Designing a minibinder against Kaistella TonB

How can a small protein grip a surface that is part helix, part strand and part loop? This site on the energy transducer TonB from Kaistella mixes oily and aromatic side chains with charged groups and exposed backbone. A binder has to shield the oily parts from water while leaving the polar ones with suitable partners.

Target sequence: MFAQVNDNGDQLNEVVETADKIPEFPGGIYEYQNQFVKAFRYEKFEGKGKLRTTVIFILEKDGSITDVKALGGSQLLNDESIRAVKKIKTKWIPAEINGEKVRFRLRFPFSTEIDQPIHIPLTL

Starting minibinder, 88 residues: MSEEESARVLRFEQEVEDEDGEKHRLTSYHILRYDENGKEYIDPIFKVDDEIYYLPPEERVYVDEDGYIILEVRDENGNKKRLRFRLR

A model of the two together, with the target as the first chain:
């Protein structure tokens, strides 16, 4: 019997969407959301109603992000969302399979509601 | 006040599990506000299923040693609540 470990490197760099240990943002997903929102420039979306998009990027083995895309929204929203994610310099804790760091694709849908009615009480 | 108010909000939704393994929808509202000096800040509000929770300055959100997100928050009556969820 012979089993080949693929030593050309290409298959070892594949991007997964499931893992034994999922990626973690330092401080948790809420801290990621805080940093994204702080980078996001609301003024471009005044008067444009309720908008939605999904931000997608690759989390590298060193915790950096690459290949940032945004899908489903307008070009204005997608471009701004991509810019905002790229402003986040905090490194992620990478995903692992069998104790080995892997590249992982993350998807973050969100919506903007700028100067729109909100159907929750805003204060106590 | 249940009347409609206008705000500047980014909204995130995620499915989470509580300690009993039951699934909930966690919506995080990130509301852009300005203080008395015109300084911008972000005011969080959380919705878990149909319940609303607030994060005033004395409360906190963090991740515990087991990877659970902990919400130490106040409900609509001002009562302190501690919610513990795992992301799926």
């Amino acid at each position: 019997m012979f089993a080949q470990v693929n030593d050309n490197g290409d298959q070892l760099n594949e991007v997964v969407e499931t893992a034994d240990k999922i990626p973690e943002f330092p401080g948790g997903i809420y801290e990621y959301q805080n940093q994204f929102v702080k980078a996001f420039r609301y003024e471009k979306f005044e008067g444009k109603g309720k908008l939605r998009t999904t931000v997608i990027f690759i989390l590298e083995k060193d915790g950096s992000i690459t290949d940032v895309k945004a899908l489903g929204g307008s070009q204005l929203l997608n471009d701004e969302s991509i810019r905002a994610v790229k402003k986040i310099k905090t490194k992620w804790i990478p995903a692992e399979i069998n104790g080995e760091k892997v590249r992982f694709r993350l998807r973050f849908p969100f919506s903007t509601e700028i100067d729109q009615p909100i159907h929750i009480p805003l204060t106590l | 006040m249940s009347e409609e108010e206008s705000a500047r909000v980014l909204r995130f939704e995620q499915e989470v599990e509580d300690e009993d393994g039951e699934k909930h929808r966690l919506t995080s509202y990130h509301i852009l506000r300005y203080d008395e000096n015109g300084k911008e800040y972000i005011d969080p509000i959380f919705k878990v299923d149909d319940e609303i929770y607030y994060l005033p300055p004395e409360e906190r959100v963090y991740v515990d040693e087991d990877g659970y997100i902990i919400l130490e928050v106040r409900d609509e009556n001002g009562n302190k609540k501690r919610l513990r969820f795992r992301l799926r």

All structures and binding outcomes here are computed predictions, not laboratory measurements. Each round alters the current lead, initially the starting design, and is compared with it. Target residues are marked as such, and all others belong to the binder.

Round 1. What is the expected affinity change for the M1→F + E5→A + E76→T variant?

Result: A predicted decrease, so the changes are dropped. A5 gains a backbone hydrogen bond with target I118, but positions 1 and 76 lose their faint contacts. Y29 also leaves target I120, R33 loses its hydrogen bond to target L122, and P44 leaves target Y30. These losses may outweigh the new bond.

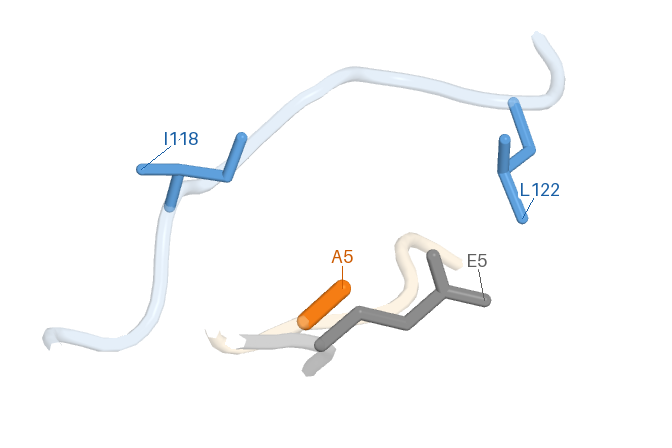
E5→A beside target I118 and L122, with the old side chain gray, the new one orange and target residues blue. Here and below, any dashes link polar atoms that lie close in one sampled model; the description keeps to bonds found in a majority of the models.

Round 2. Statement: L10→K + V63→N would impair recognition of the target. True?

Result: True; predicted recognition is severely impaired, and no reliable bound arrangement emerges. L10, on the first strand, sits among target F36, V37, F40, F110 and T112, whereas V63 only grazes the target. Burying a charged lysine in that oily patch is the likelier problem. Neither change is kept.

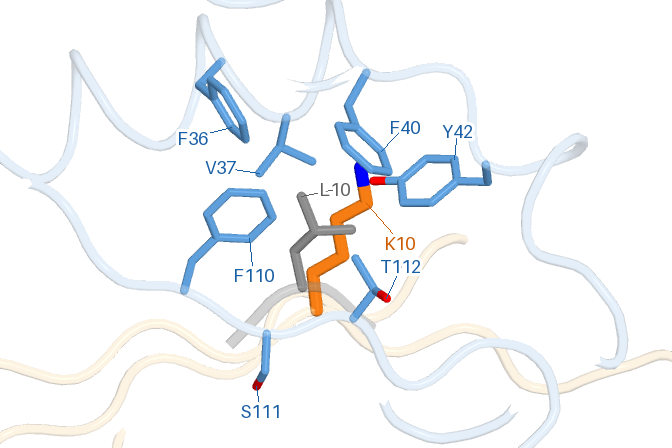
L10→K overlaid on the current lead's pose, among target F36, V37, F40 and F110.

Round 3. Would Q14→Y + L32→R + I52→E be a gain or a loss for binding?

Result: A large predicted loss, and the current lead stands. Q14 hydrogen bonds to target Q33, while L32 and I52 rest against target Y42 and I120, respectively. Charges probably suit those nonpolar contacts poorly, but the variant cannot be placed well enough to tell.

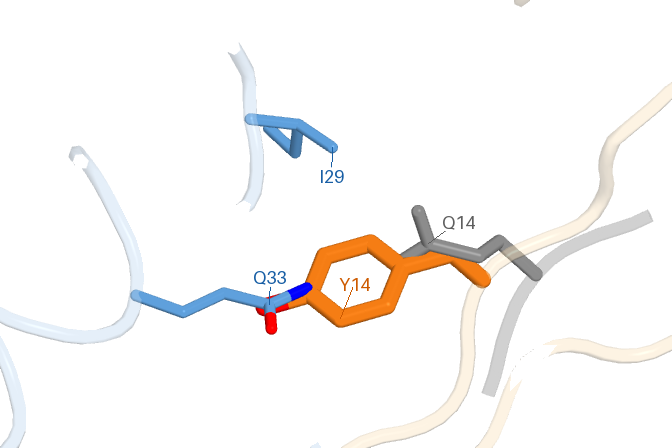
Q14→Y overlaid on the current lead's pose, near target I29 and Q33.

Round 4. How is affinity expected to respond to S6→R + H30→T + E40→F?

Result: With a steep predicted decrease, so the set is discarded. H30, on the second strand, lies against the target helix and hydrogen bonds to its Q33 and N34. Threonine may be too short to do the same. However, S6 touches target D115, E40 brushes target Y42, and the new contacts are uncertain.

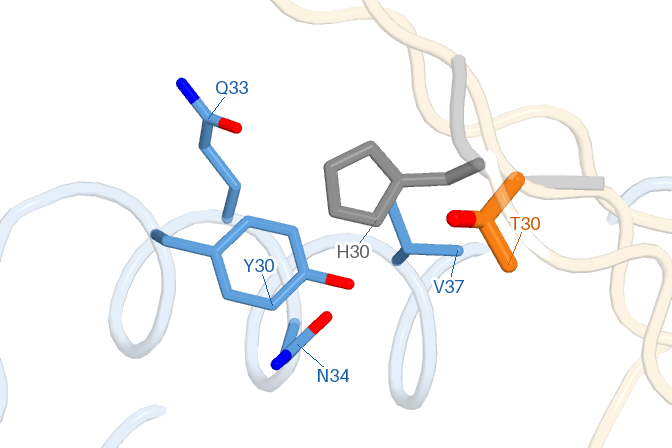
H30→T superimposed on the current lead's pose, with target Y30, Q33, N34 and V37.

Round 5. Statement: R11→H + L32→V would impair recognition. True?

Result: True; modelled recognition weakens, and the pair is dropped. H11 keeps the backbone pairing with target S111, but arginine's salt bridge to target E113 becomes a hydrogen bond. V32 still meets target Y42. The lost charge pair may matter, as may R8 parting from target E46 and I45 from target L122.

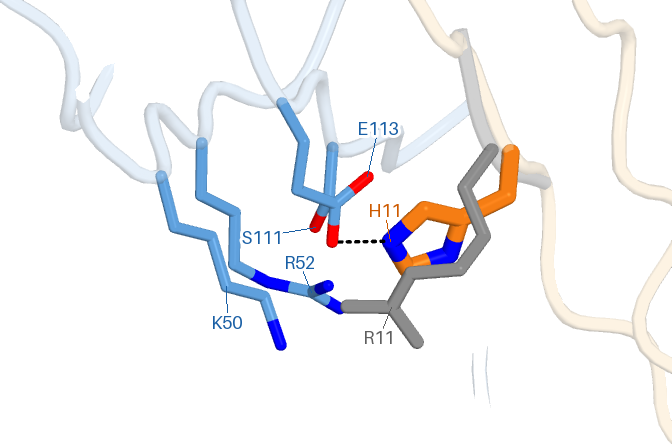
R11→H beside target K50, R52, S111 and E113.

Round 6. Is R11→T + F12→I + L55→I a gain or a loss?

Result: A heavy loss in predicted binding, with no dependable placement. F12 nestles among target Q33, F36, V37 and F110, where isoleucine may be a poor substitute for a broad ring. Threonine also lacks the charge that pairs R11 with target E113. L55 only skims target Y30. Nothing carries forward.

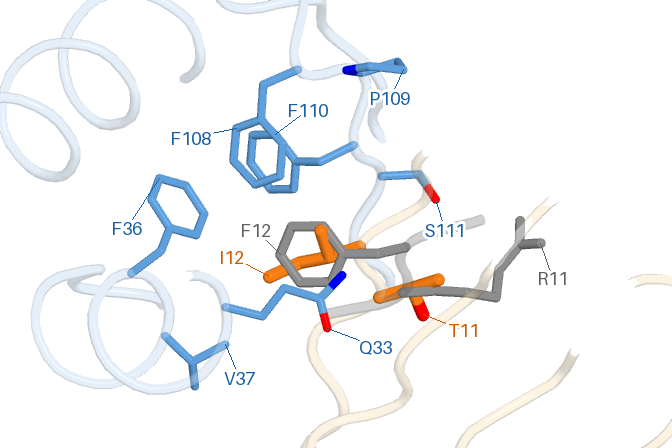
F12→I and R11→T with target Q33, F36, V37, F110 and S111.

Round 7. What affinity change is expected for R8→N + L55→F + G78→M?

Result: A large predicted decrease, so the current lead stays. N8 touches target Y42 and I114 but lacks arginine's salt bridges to target E46 and D115. F55 makes no lasting contact, while M78 reaches target T123 and L124. The missing charge may contribute, along with the loss of the same Y29 and R33 contacts as in round 1.

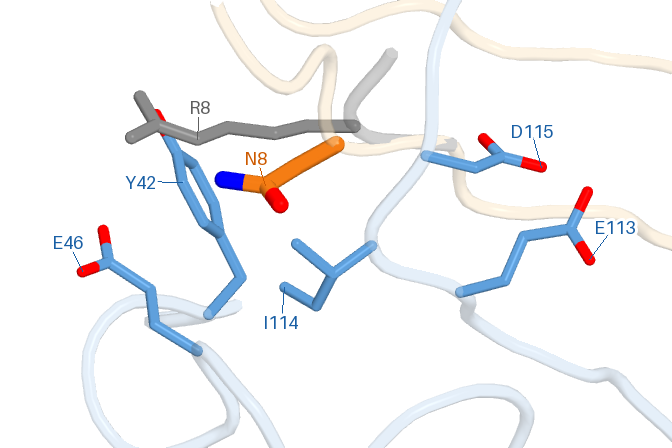
R8→N among target Y42, E46, I114 and D115.

Round 8. Statement: F12→L + D75→V would impair recognition. True?

Result: True; predicted recognition falls sharply, and both changes are set aside. The variant's contacts are unresolved, but D75 originally only brushes target L124. As in round 6, the outcome suggests that position 12 needs a ring beside target F36 and F110, though neither round isolates it.

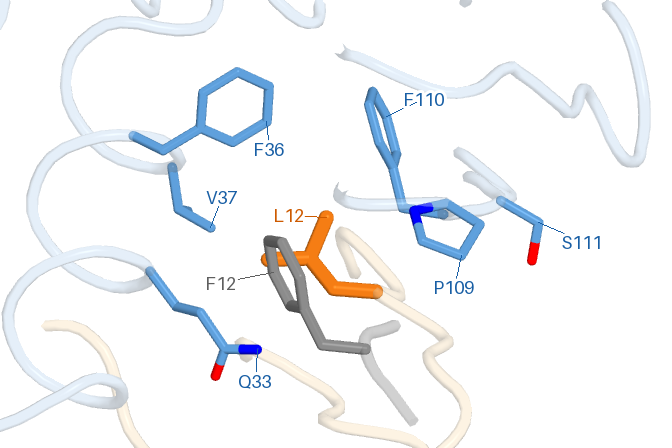
F12→L beside target Q33, F36, V37 and F110.

Round 9. Would binding gain or lose from M1→E + R33→A + D75→G?

Result: It is predicted to lose greatly, so none is kept. Alanine cannot reproduce the hydrogen bond from the R33 side chain to the backbone of target L122, and glycine may loosen the strand at position 75. M1 is peripheral. Without a trustworthy complex, the cause stays open.

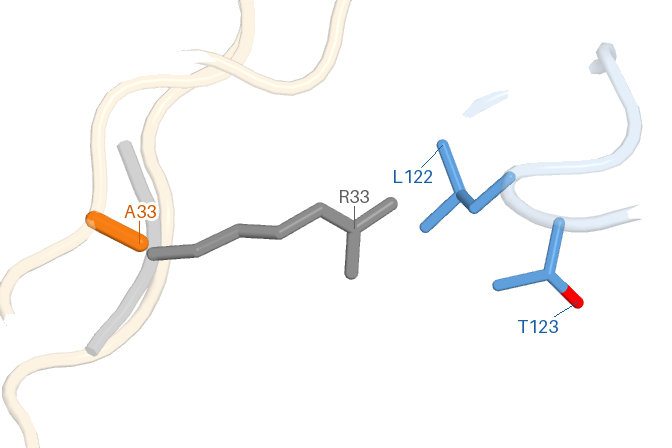
R33→A overlaid on the current lead's pose, near target L122 and T123.

Round 10. What is the expected affinity change for E5→I + Q14→F?

Result: A large predicted decrease, and the pair is discarded. Unlike E5, I5 engages the target, pairing with its I118 backbone and touching its I120. F14 lies against target Q33 but cannot make glutamine's hydrogen bond. R11 loses its salt bridge, and the Y29 and R33 contacts disappear again. Attaching the binder's N-terminus here may compete with its existing hold on the target's tail.

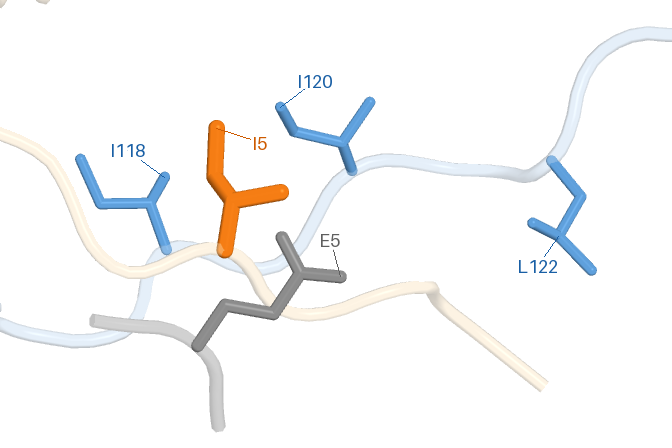
E5→I with target I118, I120 and L122.

Round 11. Statement: Q14→R + Y29→N would impair recognition. True?

Result: True; computed recognition is far poorer, and the current lead remains. The changes replace both a hydrogen-bond partner of target Q33 and a ring covering target I120. Small, polar asparagine probably covers isoleucine badly, although no clear arrangement emerges to confirm it.

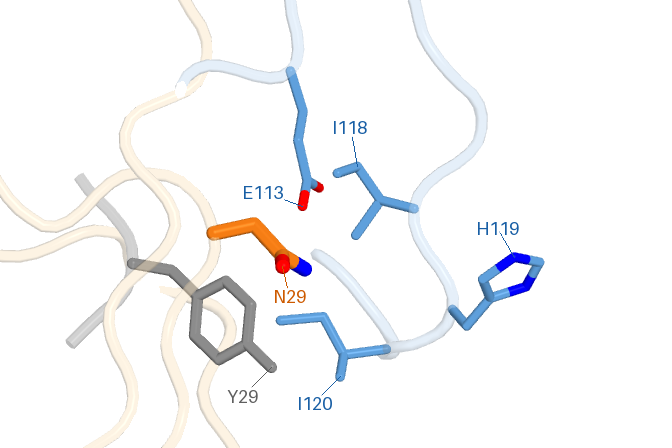
Y29→N superimposed on the current lead's pose, near target I118, H119 and I120.

Round 12. Would E5→R + F46→I be a gain or a loss for binding?

Result: A large predicted loss, with uncertain placement, so the pair is dropped. E5 has no stable target partner, whereas F46, on the third strand, leans on target Y30. Losing that contact between aromatic rings is the more plausible cause.

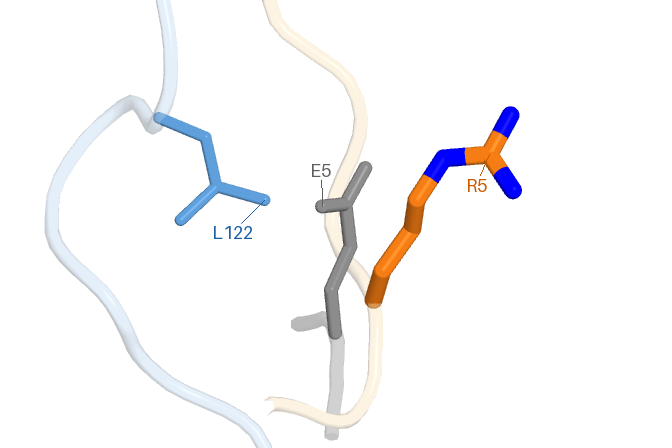
E5→R shown with target L122.

Round 13. How should affinity respond to E4→V + Y54→F?

Result: It is predicted to fall steeply, and neither change survives. E4 rests on target P117. Y54 lies along the target's tail and hydrogen bonds to the backbone of its P121. Phenylalanine's missing hydroxyl is a reasonable suspect, but the variant's contacts cannot be established.

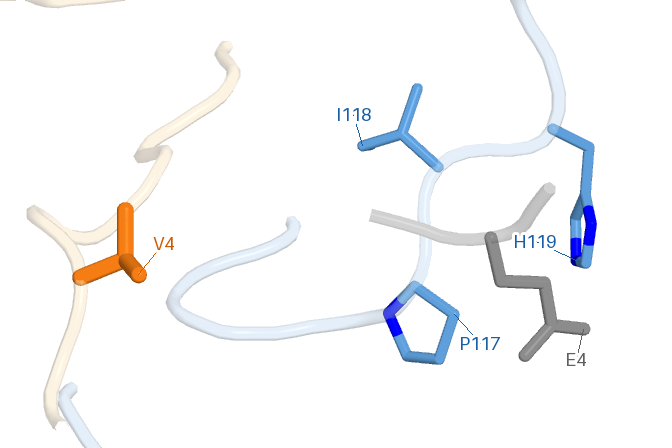
E4→V overlaid on the current lead's pose, beside target P117, I118 and H119.

Round 14. Statement: E40→K + L55→M would impair recognition. True?

Result: True; predicted recognition is much worse, and the current lead holds. E40 only grazes target Y42, as L55 does target Y30, and the variant has no convincing bound position. These slight contacts do not explain so large an effect.

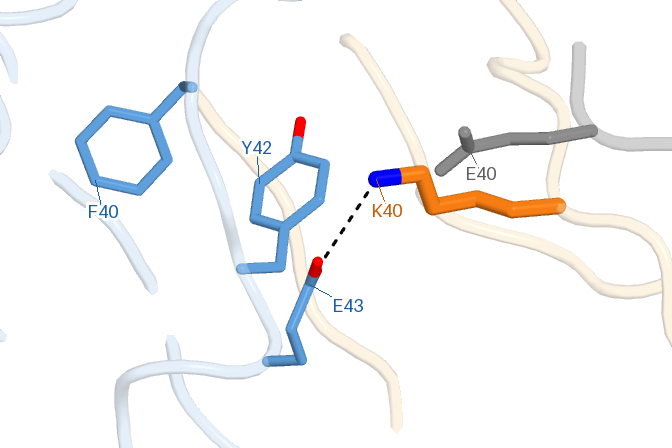
E40→K near target F40, Y42 and E43.

Round 15. Is A7→E + L10→N + V61→L a gain or a loss?

Result: A major loss in modelled binding, so all are discarded. A7 pairs with the target backbone and touches its I118, while V61 meets target Y30. The new contacts are unknown, but as in round 2, a polar residue at position 10 probably suits the oily patch poorly.

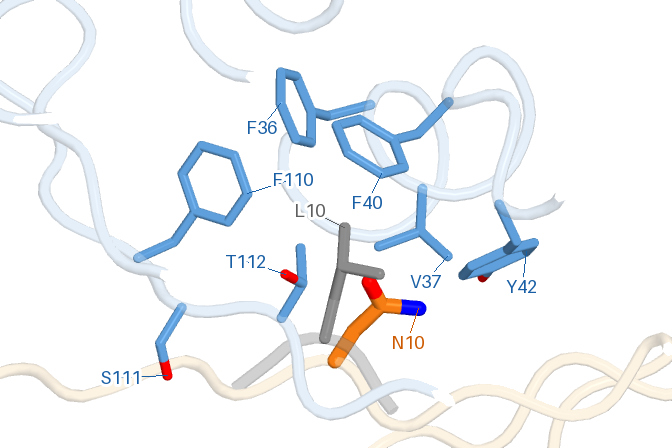
L10→N superimposed on the current lead's pose, among target F36, V37, F40 and F110.

Round 16. What is the expected affinity change for V9→T + I69→M?

Result: A predicted increase, and this variant becomes the current lead. Threonine, branched like valine and well suited to strands, keeps the backbone bond to target E113 but gives up contact with target I118. M69 just reaches target Y30, which I69 did not. Elsewhere, R8 trades its salt bridge with target E46 for a hydrogen bond to the backbone of target F45, I42 meets target Y42, and R11 no longer sits near the like charge of target K50. These adjustments may explain the gain, though neither change can be credited alone.

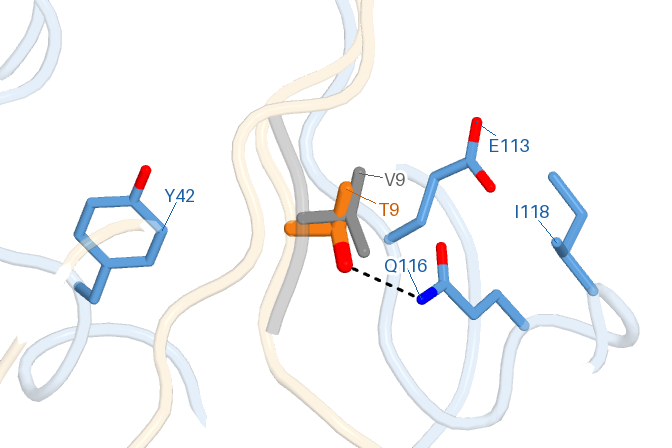
V9→T with target Y42, E113, Q116 and I118.

Round 17. Statement: I31→Y + I42→S would impair recognition. True?

Result: True; predicted recognition drops greatly, so the round 16 design stays. Y31 meets target I118, where I31 only brushed target I120. S42 loses isoleucine's contacts with target V37 and Y42, the binder shifts, and L10 also leaves target Y42. Serine is probably too small and polar to support this region.

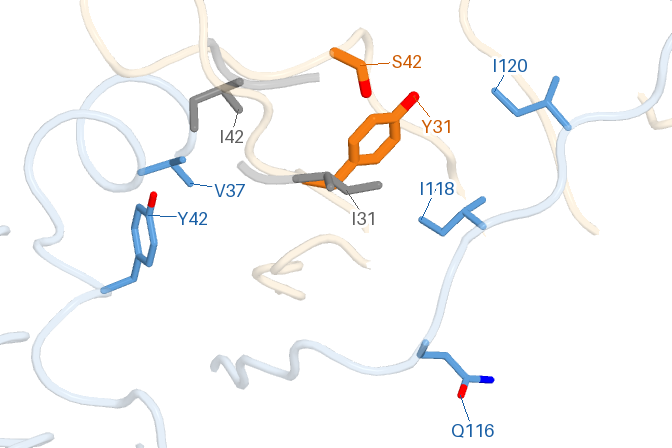
I31→Y and I42→S with target V37, Y42, I118 and I120.

Round 18. Would E5→R + R8→K + D20→N be a gain or a loss for binding?

Result: A predicted gain, and all three changes join the current lead. K8 preserves the positive charge, the hydrogen bond to target F45 and the contacts with target Y42 and I114, and it also lies against target D115. R5 newly skims target Q116 to I118, position 20 stays off the interface, and M69 settles against target Y30. A closer fit may be responsible. E5→R also appeared in round 12, which strengthens the suspicion against F46→I there.

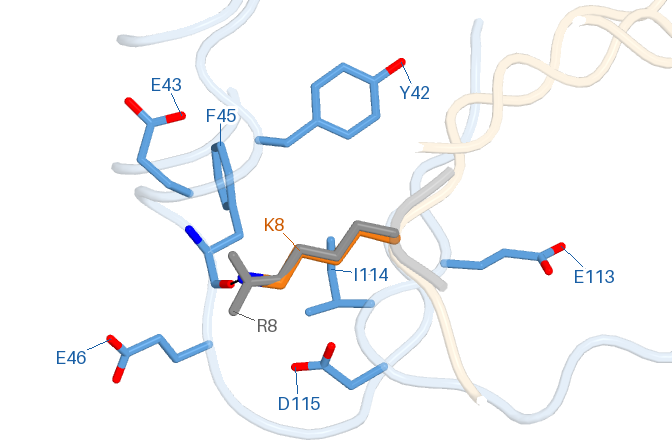
R8→K among target Y42, F45, I114 and D115.

Round 19. What affinity change is expected for E40→K + I42→R?

Result: A large predicted decrease, and the pair is dropped. Previously unengaged, position 40 now touches target Y42 and forms a salt bridge with target E43. R42 leaves target Y42 to hydrogen bond with target Y30 and N34. Meanwhile A7 loses target I118, K8 its bond to target F45, and L10 its contact with target Y42. The new polar bonds apparently cannot repay those losses.

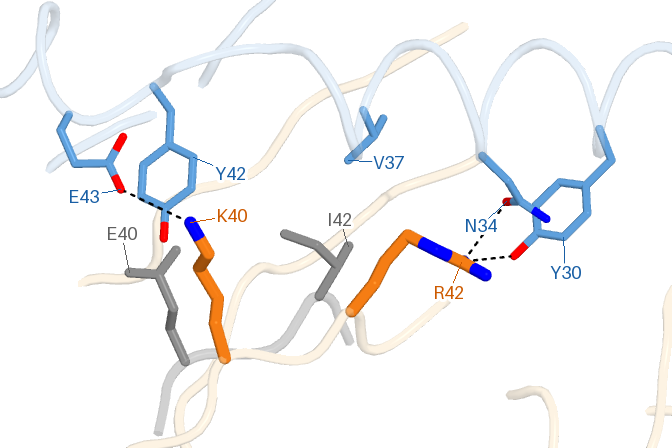
I42→R and E40→K with target Y30, N34, Y42 and E43.

The best design overall comes from round 18 and carries E5→R + R8→K + V9→T + D20→N + I69→M. It is predicted to bind far better than the start, with a confidently modelled interface.

Final sequence: MSEERSAKTLRFEQEVEDENGEKHRLTSYHILRYDENGKEYIDPIFKVDDEIYYLPPEERVYVDEDGYMILEVRDENGNKKRLRFRLR

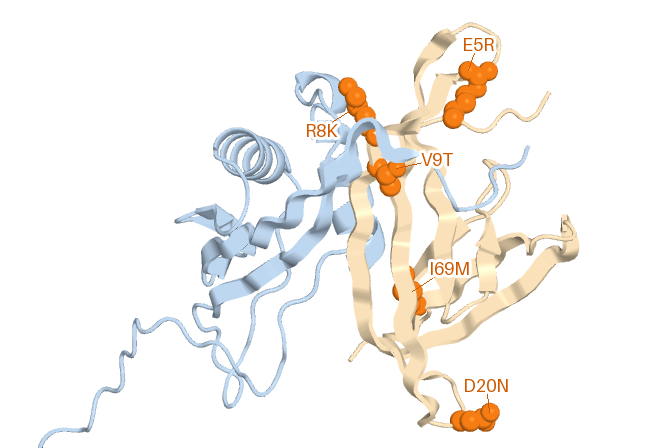
The whole final complex, with the target pale blue, the binder pale orange and side chains that differ from the start as orange spheres.

What does this target want from a binder? Because every round combines changes, the preferences at single positions are inferences. The predictions favor a first strand whose positions 7, 9 and 11 pair with the target backbone between its S111 and Q116. That strand should present an oily L10 and an aromatic F12 to the patch around target F36, V37 and F110. Positive side chains suit position 8, near target D115, and position 11, opposite target E113.

Around this core, the predictions favor hydrogen bonds from Q14 and H30 to target Q33, nonpolar L32 and I42 against target Y42, and the F46 ring with L55, V61 and M69 around target Y30. Y29, I45 and I52 cover target I120, while R33 and the hydroxyl-bearing Y54 hold the tail beyond it. They disfavor polar residues at positions 10 and 42, removing the rings at 12, 29, 30 and 46, and new peripheral contacts that come at the expense of the established ones.